The binder, an antibody Fv, covers a mostly helical surface of a type II toxin-antitoxin system RelE/ParE family toxin from Bacteroidales. Hydrophobic and aromatic side chains lie there alongside several arginines. All structures and binding effects described here are computed, and none has been measured.

Target sequence: MKRYEVIITENAQQDLRDLSNTIIFEYKSPITAIRYLRGIYDEFRWLQSNAESLKIQTSKSFAKFGFNTRRINYKKMAIIYCVVANIVYIKRVIPAGTINVIK

Starting design: VH: QVQLVQSGGGVVQPRRSLRLSCAASGFTFLFSEIHWVRQAPGKGLEWVAVIEVLLGIKYYADSVKGRFTVSRDNSKNTLYLQMNSLRAEDTSVYYCARLESYYSRSSGTSVFFDTWGQGTLVTVSS VL: QPVLTQPPSASGSPGQRVTISCSGSSSNDKFGDINWYQQLPGTAPKLLIYSNNKRASGVPDRFSGSKSGTSASLAISGLQSEDEAVYYCAAESDSLPYPYVFGGGTKLTVL

The two are predicted to dock like this:
């Protein structure tokens, strides 16, 4: 079974901080933030063995994320990543409804 | 074989420091949430600390906040607990424990500790 | 701090059935699913029951868990001398900094 190393880019790290801060301060629930991040790292764990089982996105809205990006969802969030050799780069973690408006 | 192997305990004087280690094997450490739990002699289990896996946000029980620091080193598959300004009431067996989750459509996600280290005794006495 | 309350002790004779209760102290304390841990003398805790009523791997079916409302129960049927241990209920909590809470523990004595 092929194994991938998962690397979280600086932009994705910032996306995760933004998500956590929104839940903590807007929804006033730090425990919900912990639980949400737990769901996201479970998806990253799944990618360690399954990253190439999902298709490359062909929509023009994905071009801004780089070449050959793929998508997996967790709740309202889209996890946008690419695979280079045995490495998964997590490019963004953003609300799915913002894909077309984010730069 | 999933395993958590602990080290670093001992007898120390009050106001001194000690660092506990929890080395993981048999599973992918990078995205595994591992907590510190302690047990004073003859007493129950008390949750102590966790470091959040993605952002490194640290959470502590009020009884240790400001004195203890949890950290992880992914290159060594090891979780640490740095214990500063130790007090007599910190005397305990310290466990590390791996959190896992179960999803059920009817109740959602539940979490539990499926794997425990063997425990490390820390005794704080003058 | 949210609290899970257990009786401090329980007892039974070999072959009997024993139950151990676990309850939240207030309806305002939101707890997740109840887990149960067994701690044999001188050893680390071991997962026994998770998600209210599911047995961990290798746990005999004479151990069972249940939850109704804010109360949970661990039942041990066919009690054996090796079941003498401390049993902890535990759950995830909505209160920080305590994301996971243990009950006070119940010392089970086999007579």
């Amino acid at each position: 079974m092929k194994r991938y190393e998962v690397i979280i880019t600086e932009n994705a790290q910032q996306d995760l901080r933004d998500l956590s801060n929104t839940i903590i301060f807007e929804y006033k629930s730090p425990i919900t933030a912990i639980r949400y991040l737990r769901g996201i790292y479970d998806e990253f764990r799944w990618l360690q063995s399954n990253a190439e089982s999902l298709k490359i996105q062909t929509s023009k809205s994905f071009a801004k994320f780089g070449f050959n990006t793929r998508r997996i969802n967790y709740k309202k969030m889209a996890i946008i990543y690419c695979v280079v050799a045995n490495i998964v780069y997590i490019k963004r973690v953003i609300p799915a409804g913002t894909i077309n408006v984010i730069k | 074989q999933v395993q958590l192997v602990q080290s670093g305990g001992g007898v120390v004087q009050p106001r001194r420091s000690l660092r506990l280690s929890c080395a993981a094997s048999g599973f992918t450490f990078l995205f595994s949430e591992i907590h510190w739990v302690r047990q004073a002699p003859g007493k129950g289990l008390e949750w102590v600390a966790v470091i959040e896996v993605l952002l490194g946000i640290k959470y502590y029980a009020d009884s240790v906040k400001g004195r203890f620091t949890v950290s992880r080193d992914n290159s060594k598959n090891t979780l640490y607990l740095q214990m500063n300004s130790l007090r007599a009431e910190d005397t305990s067996v310290y466990y590390c424990a791996r959190l896992e989750s179960y999803y059920s459509r009817s109740s959602g996600t539940s979490v539990f500790f499926d794997t425990w280290g063997q425990g490390t005794l820390v005794t704080v006495s003058s | 701090q949210p609290v899970l309350t257990q009786p401090p002790s329980a007892s039974g004779s070999p072959g009997q059935r024993v139950t151990i209760s676990c309850s939240g102290s207030s309806s305002n304390d939101k707890f997740g699913d109840i887990n149960w841990y067994q701690q044999l003398p001188g050893t680390a805790p071991k997962l026994l029951i998770y998600s209210n009523n599911k047995r961990a791997s290798g746990v005999p079916d004479r151990f069972s868990g249940s939850k109704s409302g804010t109360s949970a129960s661990l039942a041990i049927s066919g009690l054996q001398s090796e079941d003498e241990a401390v049993y902890y209920c535990a759950a995830e909590s909505d209160s920080l900094p305590y994301p996971y809470v243990f009950g006070g523990g119940t010392k089970l004595t086999v007579l």

Numbering is sequential along each chain and follows no antibody scheme. Binder residues are marked heavy or light, and unmarked residues belong to the target.

In the starting design, heavy F31 and the CDR-H2 residues heavy V53, L54 and L55 cover a largely hydrophobic patch that includes V6, L16, L37, I40, Y41 and F44. Heavy E33, heavy E100, light E92 and light D94 form salt bridges with R35, R38 and R45, while light CDR-L3 also reaches P30 and I31. Each trial makes one mutation in the template, the best design so far, and is compared with it.

Trial 1 makes heavy F31E, which is predicted to bind far more weakly. The phenylalanine in CDR-H1 lies against V6, Y41, F44, R45 and Q48, whereas the glutamate variant cannot be placed reliably on the target. Even with R45 nearby, a carboxylate is probably a poor substitute for a ring in such nonpolar surroundings.

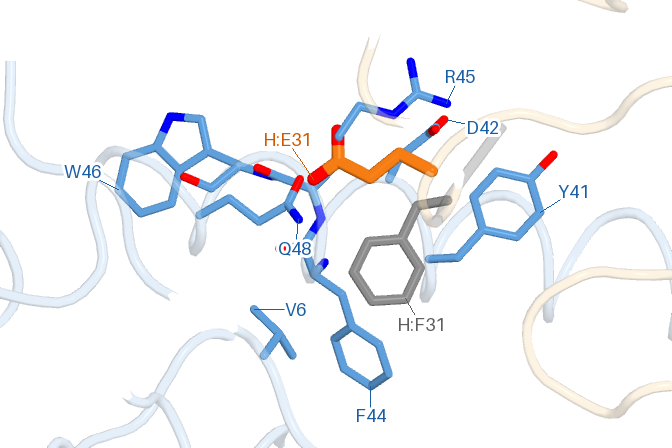
Heavy F31E, laid onto the template's pose near V6, Y41, F44, R45 and Q48, with the old side chain gray, the new one orange and target residues blue. Throughout, dashed lines are the polar contacts of just the one model drawn; some don't hold up in repeat predictions, and the text doesn't count them.

In trial 2, heavy E52S scores far below the template in predicted binding. The CDR-H2 glutamate rests against L37 and makes no salt bridge. No dependable pose emerges with serine, so one can only infer that the longer side chain helps fill this part of the interface.

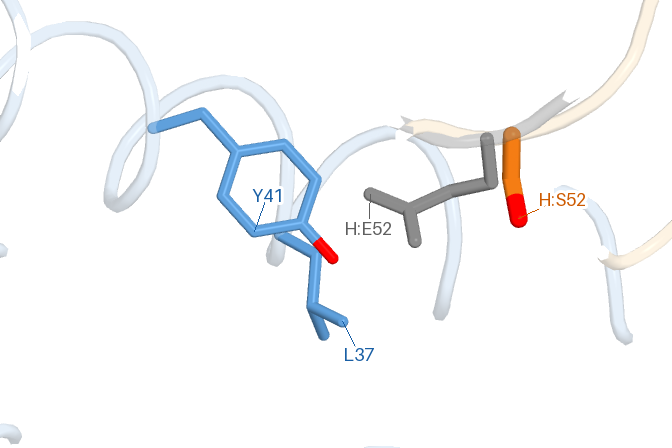
Heavy E52S, shown with L37 and Y41.

Trial 3 introduces light L96D, and predicted affinity increases. The CDR-L3 leucine touches only P30. Aspartate keeps that contact, adds I31 and forms a hydrogen bond to the I31 backbone. Nearby, heavy V50 and heavy E52 gain contact with I34, and heavy Y59 bonds to the backbone of P30, although heavy T28 loses its hydrogen bond to R3. Backbone NH groups near the start of a helix often lack partners, so the aspartate may be capping this helix and steadying the surrounding contacts. This variant becomes the template.

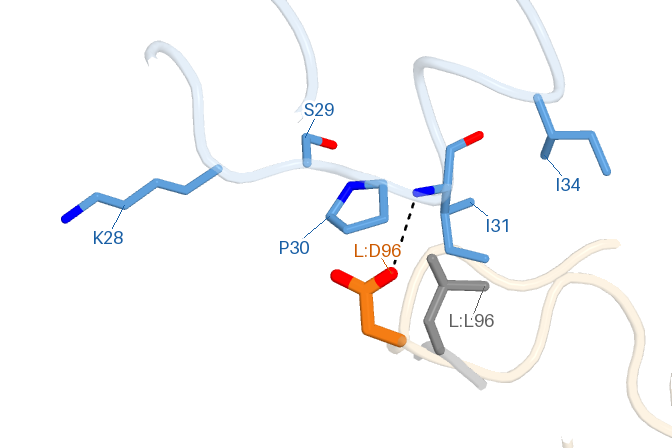
Light L96D, shown with K28, S29, P30, I31 and I34.

Light S95R, in trial 4, is expected to be a much weaker binder. The serine has no lasting contact with the target, and the arginine only grazes I31. Heavy V50 loses I34, and heavy L54 loses L37. A bulky cation may disturb this acidic loop or sit poorly opposite an arginine-rich surface.

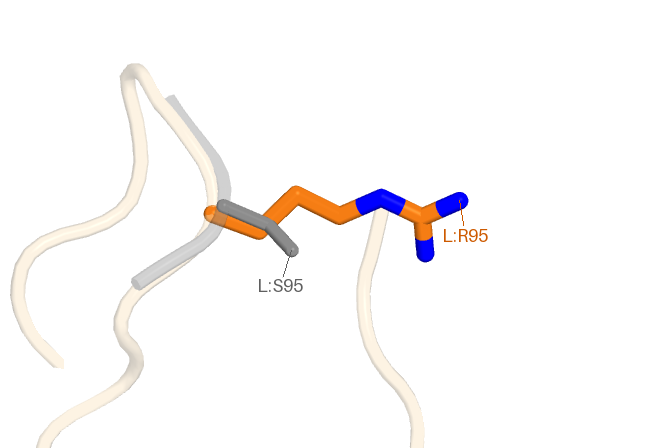
Light S95R, with no target residue near enough to draw.

Trial 5 repeats heavy F31E on the template that carries light D96, and it is again a far poorer predicted binder. The ring's contacts with V6, Y41, F44, R45 and Q48 give way to an unresolved binding mode. The improvement in CDR-L3 evidently cannot make up for this substitution.

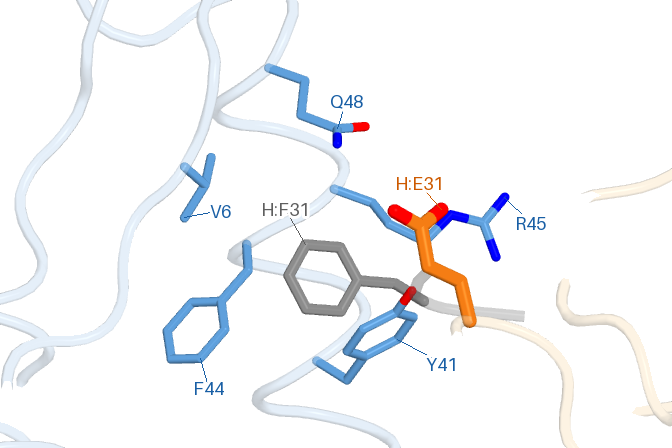
Heavy F31E, shown with V6, Y41, F44, R45 and Q48.

Trial 6 returns to heavy E52S, and predicted affinity decreases, though less steeply than in trial 2. Glutamate now touches both I34 and L37, while serine reaches only I34. Heavy F31 loses Y41 and Q48, and heavy E33 loses its hydrogen bond to Y41. New hydrogen bonds from heavy T28 to Q48 and from the heavy V53 backbone to Y41 do not compensate, nor does a contact between heavy L54 and I8. The shorter side chain seems to let the heavy loops shift into a less favorable fit.

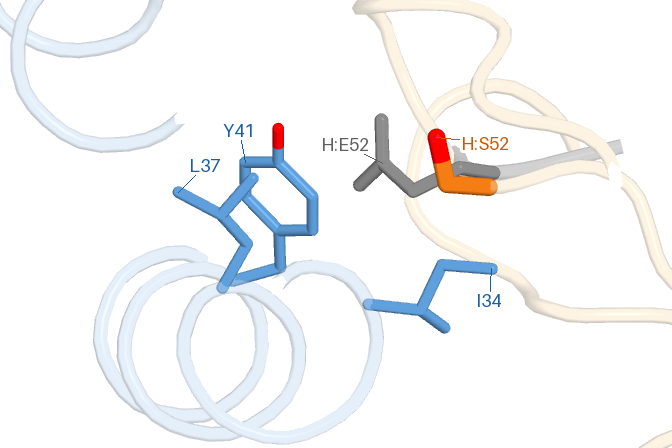
Heavy E52S, shown with I34, L37 and Y41.

With heavy I34M, trial 7 is predicted to bind much more weakly. Neither side chain at this CDR-H1 position makes steady contact with the target, yet heavy F31 loses V6 and F44, and heavy E33 loses its hydrogen bond to Y41. This position usually points into the antibody domain, so the branched isoleucine may support the loop from beneath in a way that flexible methionine does not.

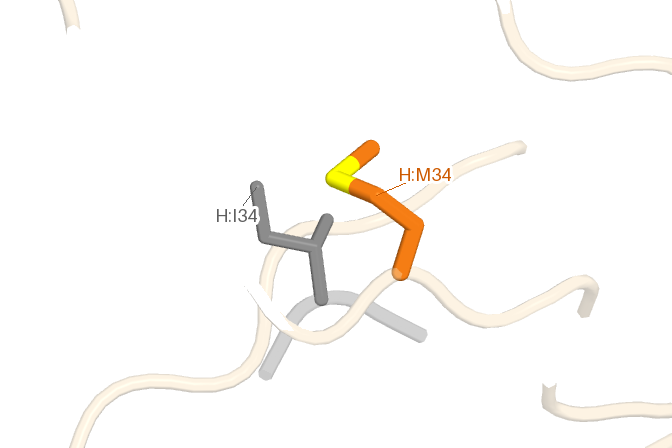
Heavy I34M, with no target residue within drawing range.

Trial 8 makes light Y98W, and computed affinity decreases sharply. The CDR-L3 tyrosine only brushes I31, and the tryptophan variant has no trustworthy placement. So faint a target contact does not explain the loss, though the larger ring might crowd the antibody's own loops.

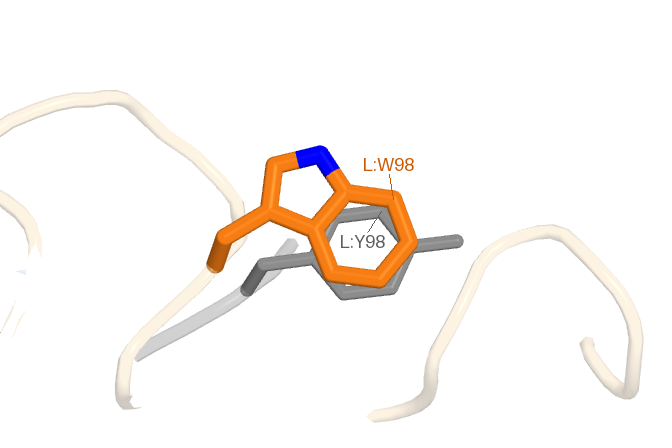
Light Y98W, with no target residue close enough to appear.

Heavy L99Y, in trial 9, is a much poorer predicted binder. The CDR-H3 leucine lies against R38, which also forms salt bridges with heavy E33 and light E92. With tyrosine, the model settles on no clear arrangement. A longer, rigid side chain may leave too little room for the arginine to reach its partners.

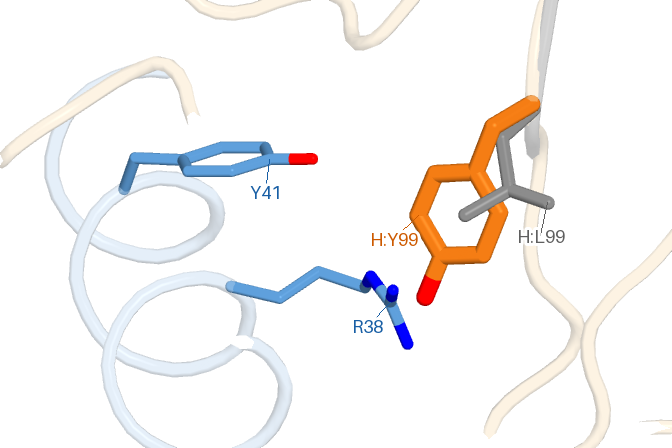
Heavy L99Y, laid onto the template's pose beside R38 and Y41.

In trial 10, light D94T is expected to be a far weaker binder. The CDR-L3 aspartate forms a salt bridge with R35, which neutral threonine cannot do, and the variant's position on the target is uncertain. Lost charge pairing is the simplest explanation, although a branched side chain could also alter the loop.

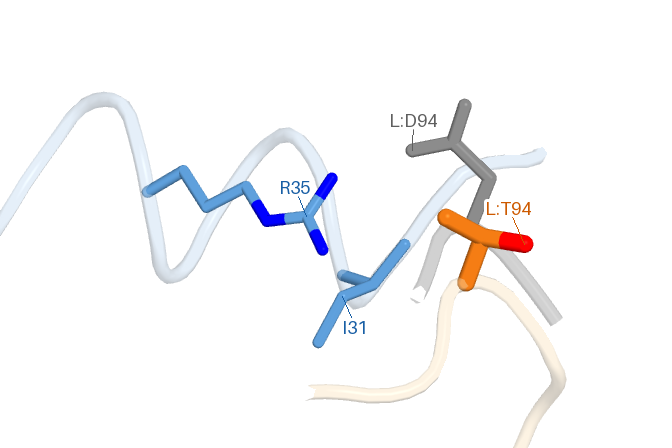
Light D94T, shown with I31 and R35.

Trial 11 makes light E92Q, and predicted affinity decreases greatly. The glutamate lies along R35 and forms salt bridges with both R35 and R38. Glutamine retains only a hydrogen bond to R38 and touches I31 instead of R35. Light P97 gains I31 and I34, and light Y98 gains I34, but heavy V50 loses I34 and heavy Y59 loses its hold on P30. Because glutamine and glutamate are nearly the same size, the negative charge is probably what matters here.

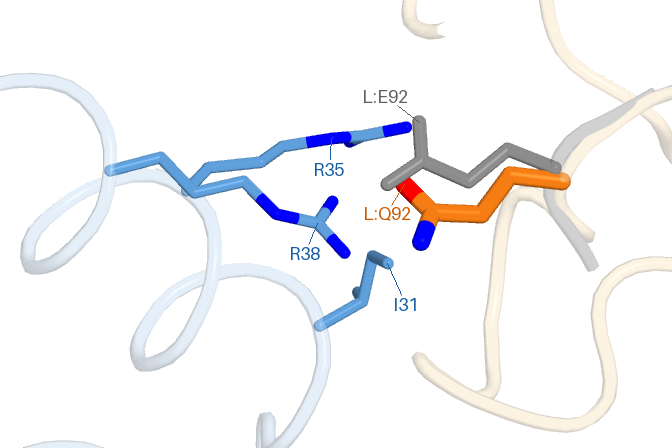
Light E92Q, with the old binder laid onto the new pose beside I31, R35 and R38.

Trial 12, heavy F31Y, scores far below the template in modelled binding. Of the phenylalanine's partners, V6, Y41, F44, R45 and Q48, tyrosine keeps only Y41, to which its backbone also forms a hydrogen bond. Heavy E33 loses its own bond to Y41, heavy V50 loses I34 and heavy L54 loses L16. The added hydroxyl seems too large or too polar for the site. Together with the glutamate trials, this suggests a need for a closely fitting nonpolar ring.

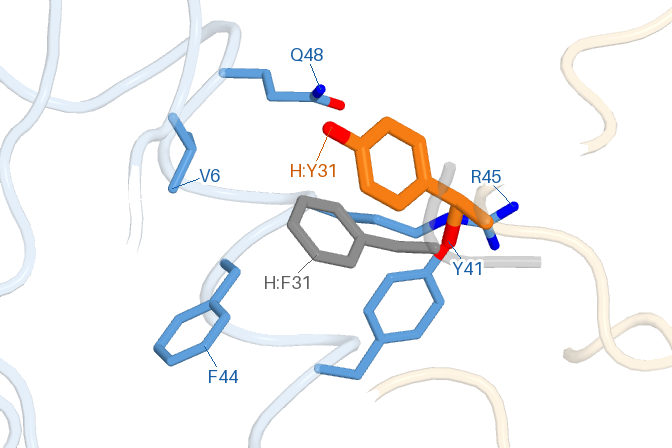
Heavy F31Y, shown with V6, Y41, F44, R45 and Q48.

The heavy V111Q variant of trial 13 is predicted to bind far more weakly. The CDR-H3 valine sits against R38, and the glutamine variant yields no convincing model of the complex. As with heavy L99, a compact aliphatic side chain may suit the flank of this arginine better than a longer, more polar one.

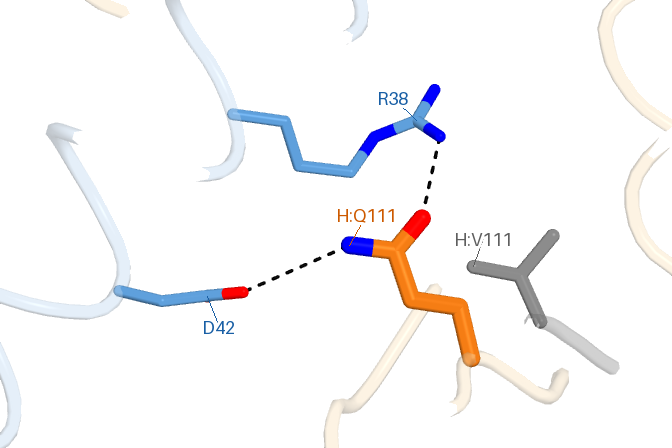
Heavy V111Q, shown with R38 and D42.

Trial 14 introduces heavy T28S, which is a better predicted binder. Threonine and serine both make only glancing contact with Q48 from CDR-H1. The visible gain is elsewhere, as heavy E33 now rests against Y41 in addition to hydrogen bonding with it. Removing the methyl group may let the loop settle, but the contacts explain little of the improvement. The template now carries both heavy S28 and light D96.

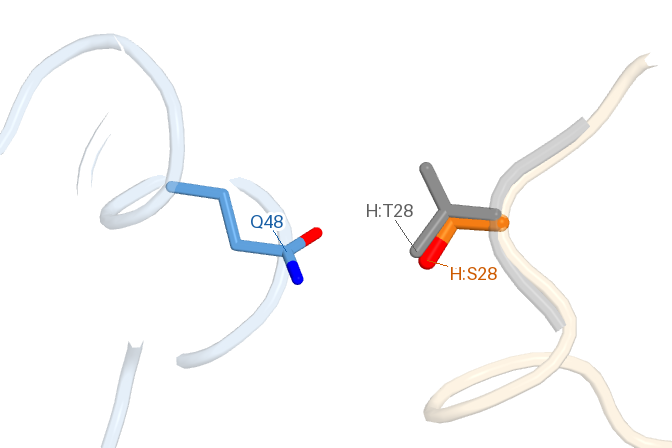
Heavy T28S, shown with Q48.

In trial 15, heavy L54W makes predicted affinity decrease steeply. The CDR-H2 leucine nestles among L16, L37, I40, Y41 and F44. No reliable pose is found for the tryptophan variant, whose double ring is probably too large for this hydrophobic pocket.

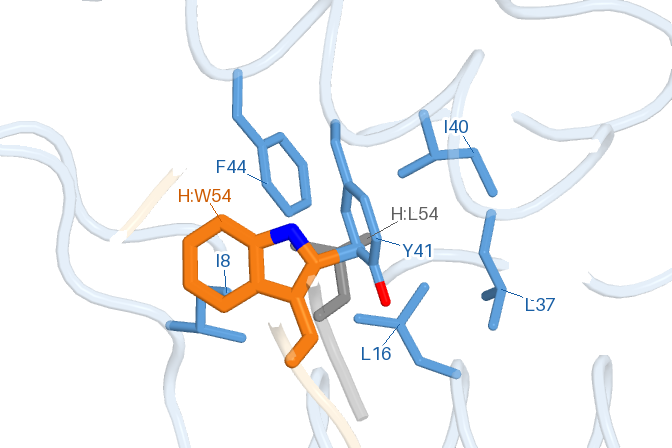
Heavy L54W, shown with I8, L16, L37, I40, Y41 and F44.

Heavy L54I, in trial 16, is expected to be a weaker binder. Isoleucine touches I8 and Y41, giving up the leucine's contacts with L16, L37, I40 and F44. Heavy F31 trades Y41 for I8, and heavy E52 replaces heavy E33 in touching and hydrogen bonding with Y41. The two isomers have the same volume, so the likely cause is shape, with branching next to the backbone keeping isoleucine from seating as leucine does.

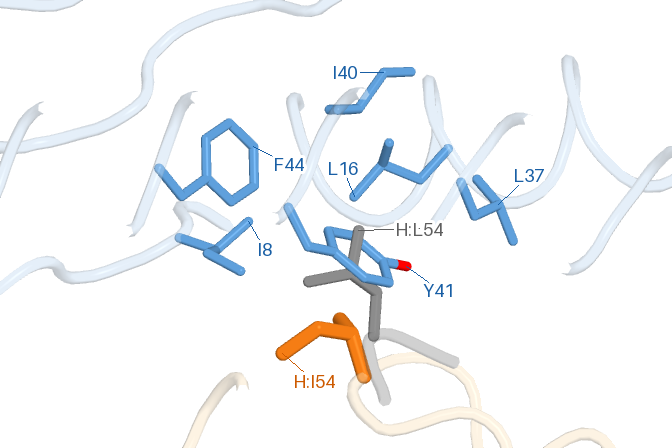
Heavy L54I, shown with I8, L16, L37, I40, Y41 and F44.

Trial 17 makes light D96S, and the variant is predicted to bind much more weakly. Aspartate contacts P30 and I31 and bonds to the I31 backbone, while serine merely skims I31. Heavy V50 also loses I34. Since both leucine and serine do worse here, neither bulk nor polarity alone appears sufficient, and the carboxylate's reach and charge probably secure the backbone bond.

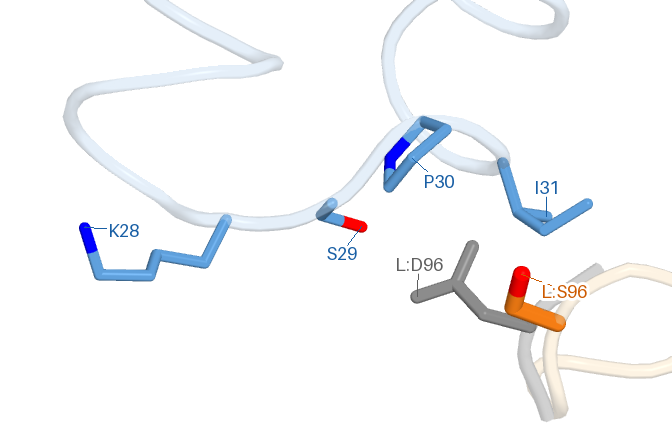
Light D96S, shown with K28, S29, P30 and I31.

With heavy L54F, trial 18 is a far poorer predicted binder. Phenylalanine keeps L16 and Y41 and picks up I8 and Q13, but loses the leucine's contacts with L37, I40 and F44. Heavy E52 again takes over Y41 from heavy E33, and heavy F31 loses Q48. All the replacements tried here are hydrophobic, so the pocket appears to select for leucine's size and shape, with the aromatic rings costing most.

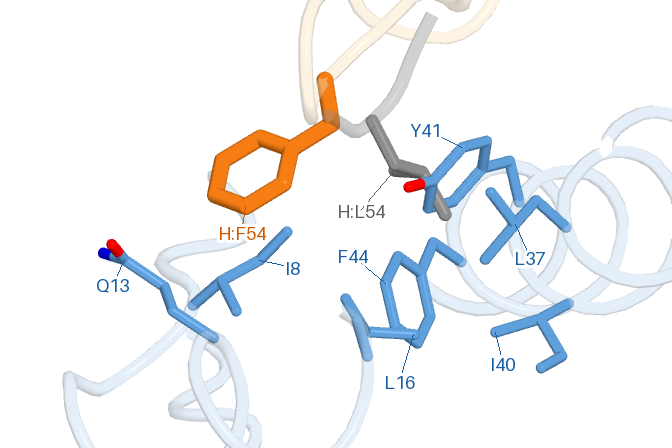
Heavy L54F, shown with I8, Q13, L16, L37, I40, Y41 and F44.

The best design overall is the one from trial 14, combining light L96D with heavy T28S. It is predicted to bind far more tightly than the starting design, and its interface is modelled with confidence.

Final design: VH: QVQLVQSGGGVVQPRRSLRLSCAASGFSFLFSEIHWVRQAPGKGLEWVAVIEVLLGIKYYADSVKGRFTVSRDNSKNTLYLQMNSLRAEDTSVYYCARLESYYSRSSGTSVFFDTWGQGTLVTVSS VL: QPVLTQPPSASGSPGQRVTISCSGSSSNDKFGDINWYQQLPGTAPKLLIYSNNKRASGVPDRFSGSKSGTSASLAISGLQSEDEAVYYCAAESDSDPYPYVFGGGTKLTVL

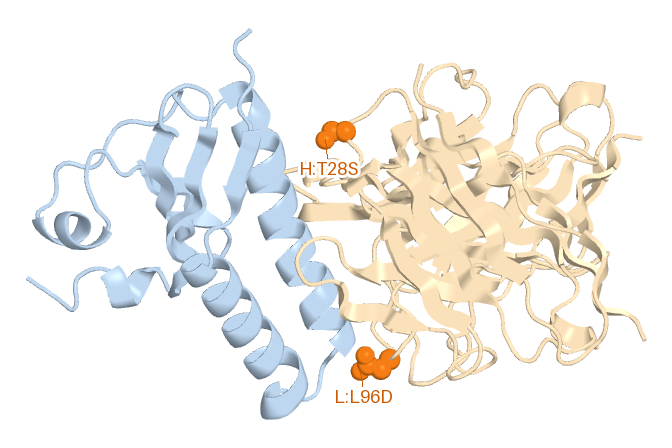
The whole final complex, with the target pale blue, the binder pale orange and the side chains that differ from the start as orange spheres.

Against this target, the predictions favor closely fitted nonpolar side chains on the patch around Y41 and F44: phenylalanine at heavy 31 and leucine at heavy 54. Glutamate at heavy 52 is preferred to serine, apparently for its reach to L37. Around R35 and R38, they favor negative charge at light E92 and light D94, with compact aliphatic side chains at heavy L99 and heavy V111. Heavy E33 and heavy E100 supply further salt bridges, though neither is tested by mutation. At P30 and I31, the preferred residue is aspartate at light 96, bonded to the target's backbone, and at the rim near Q48 serine is preferred to threonine at heavy 28.

The predictions argue against adding polarity at heavy 31, changing the shape of heavy L54, neutralizing the CDR-L3 acids or putting longer side chains beside R38. They also favor keeping heavy I34, light S95 and light Y98, where substitutions are costly despite little or no direct contact with the target.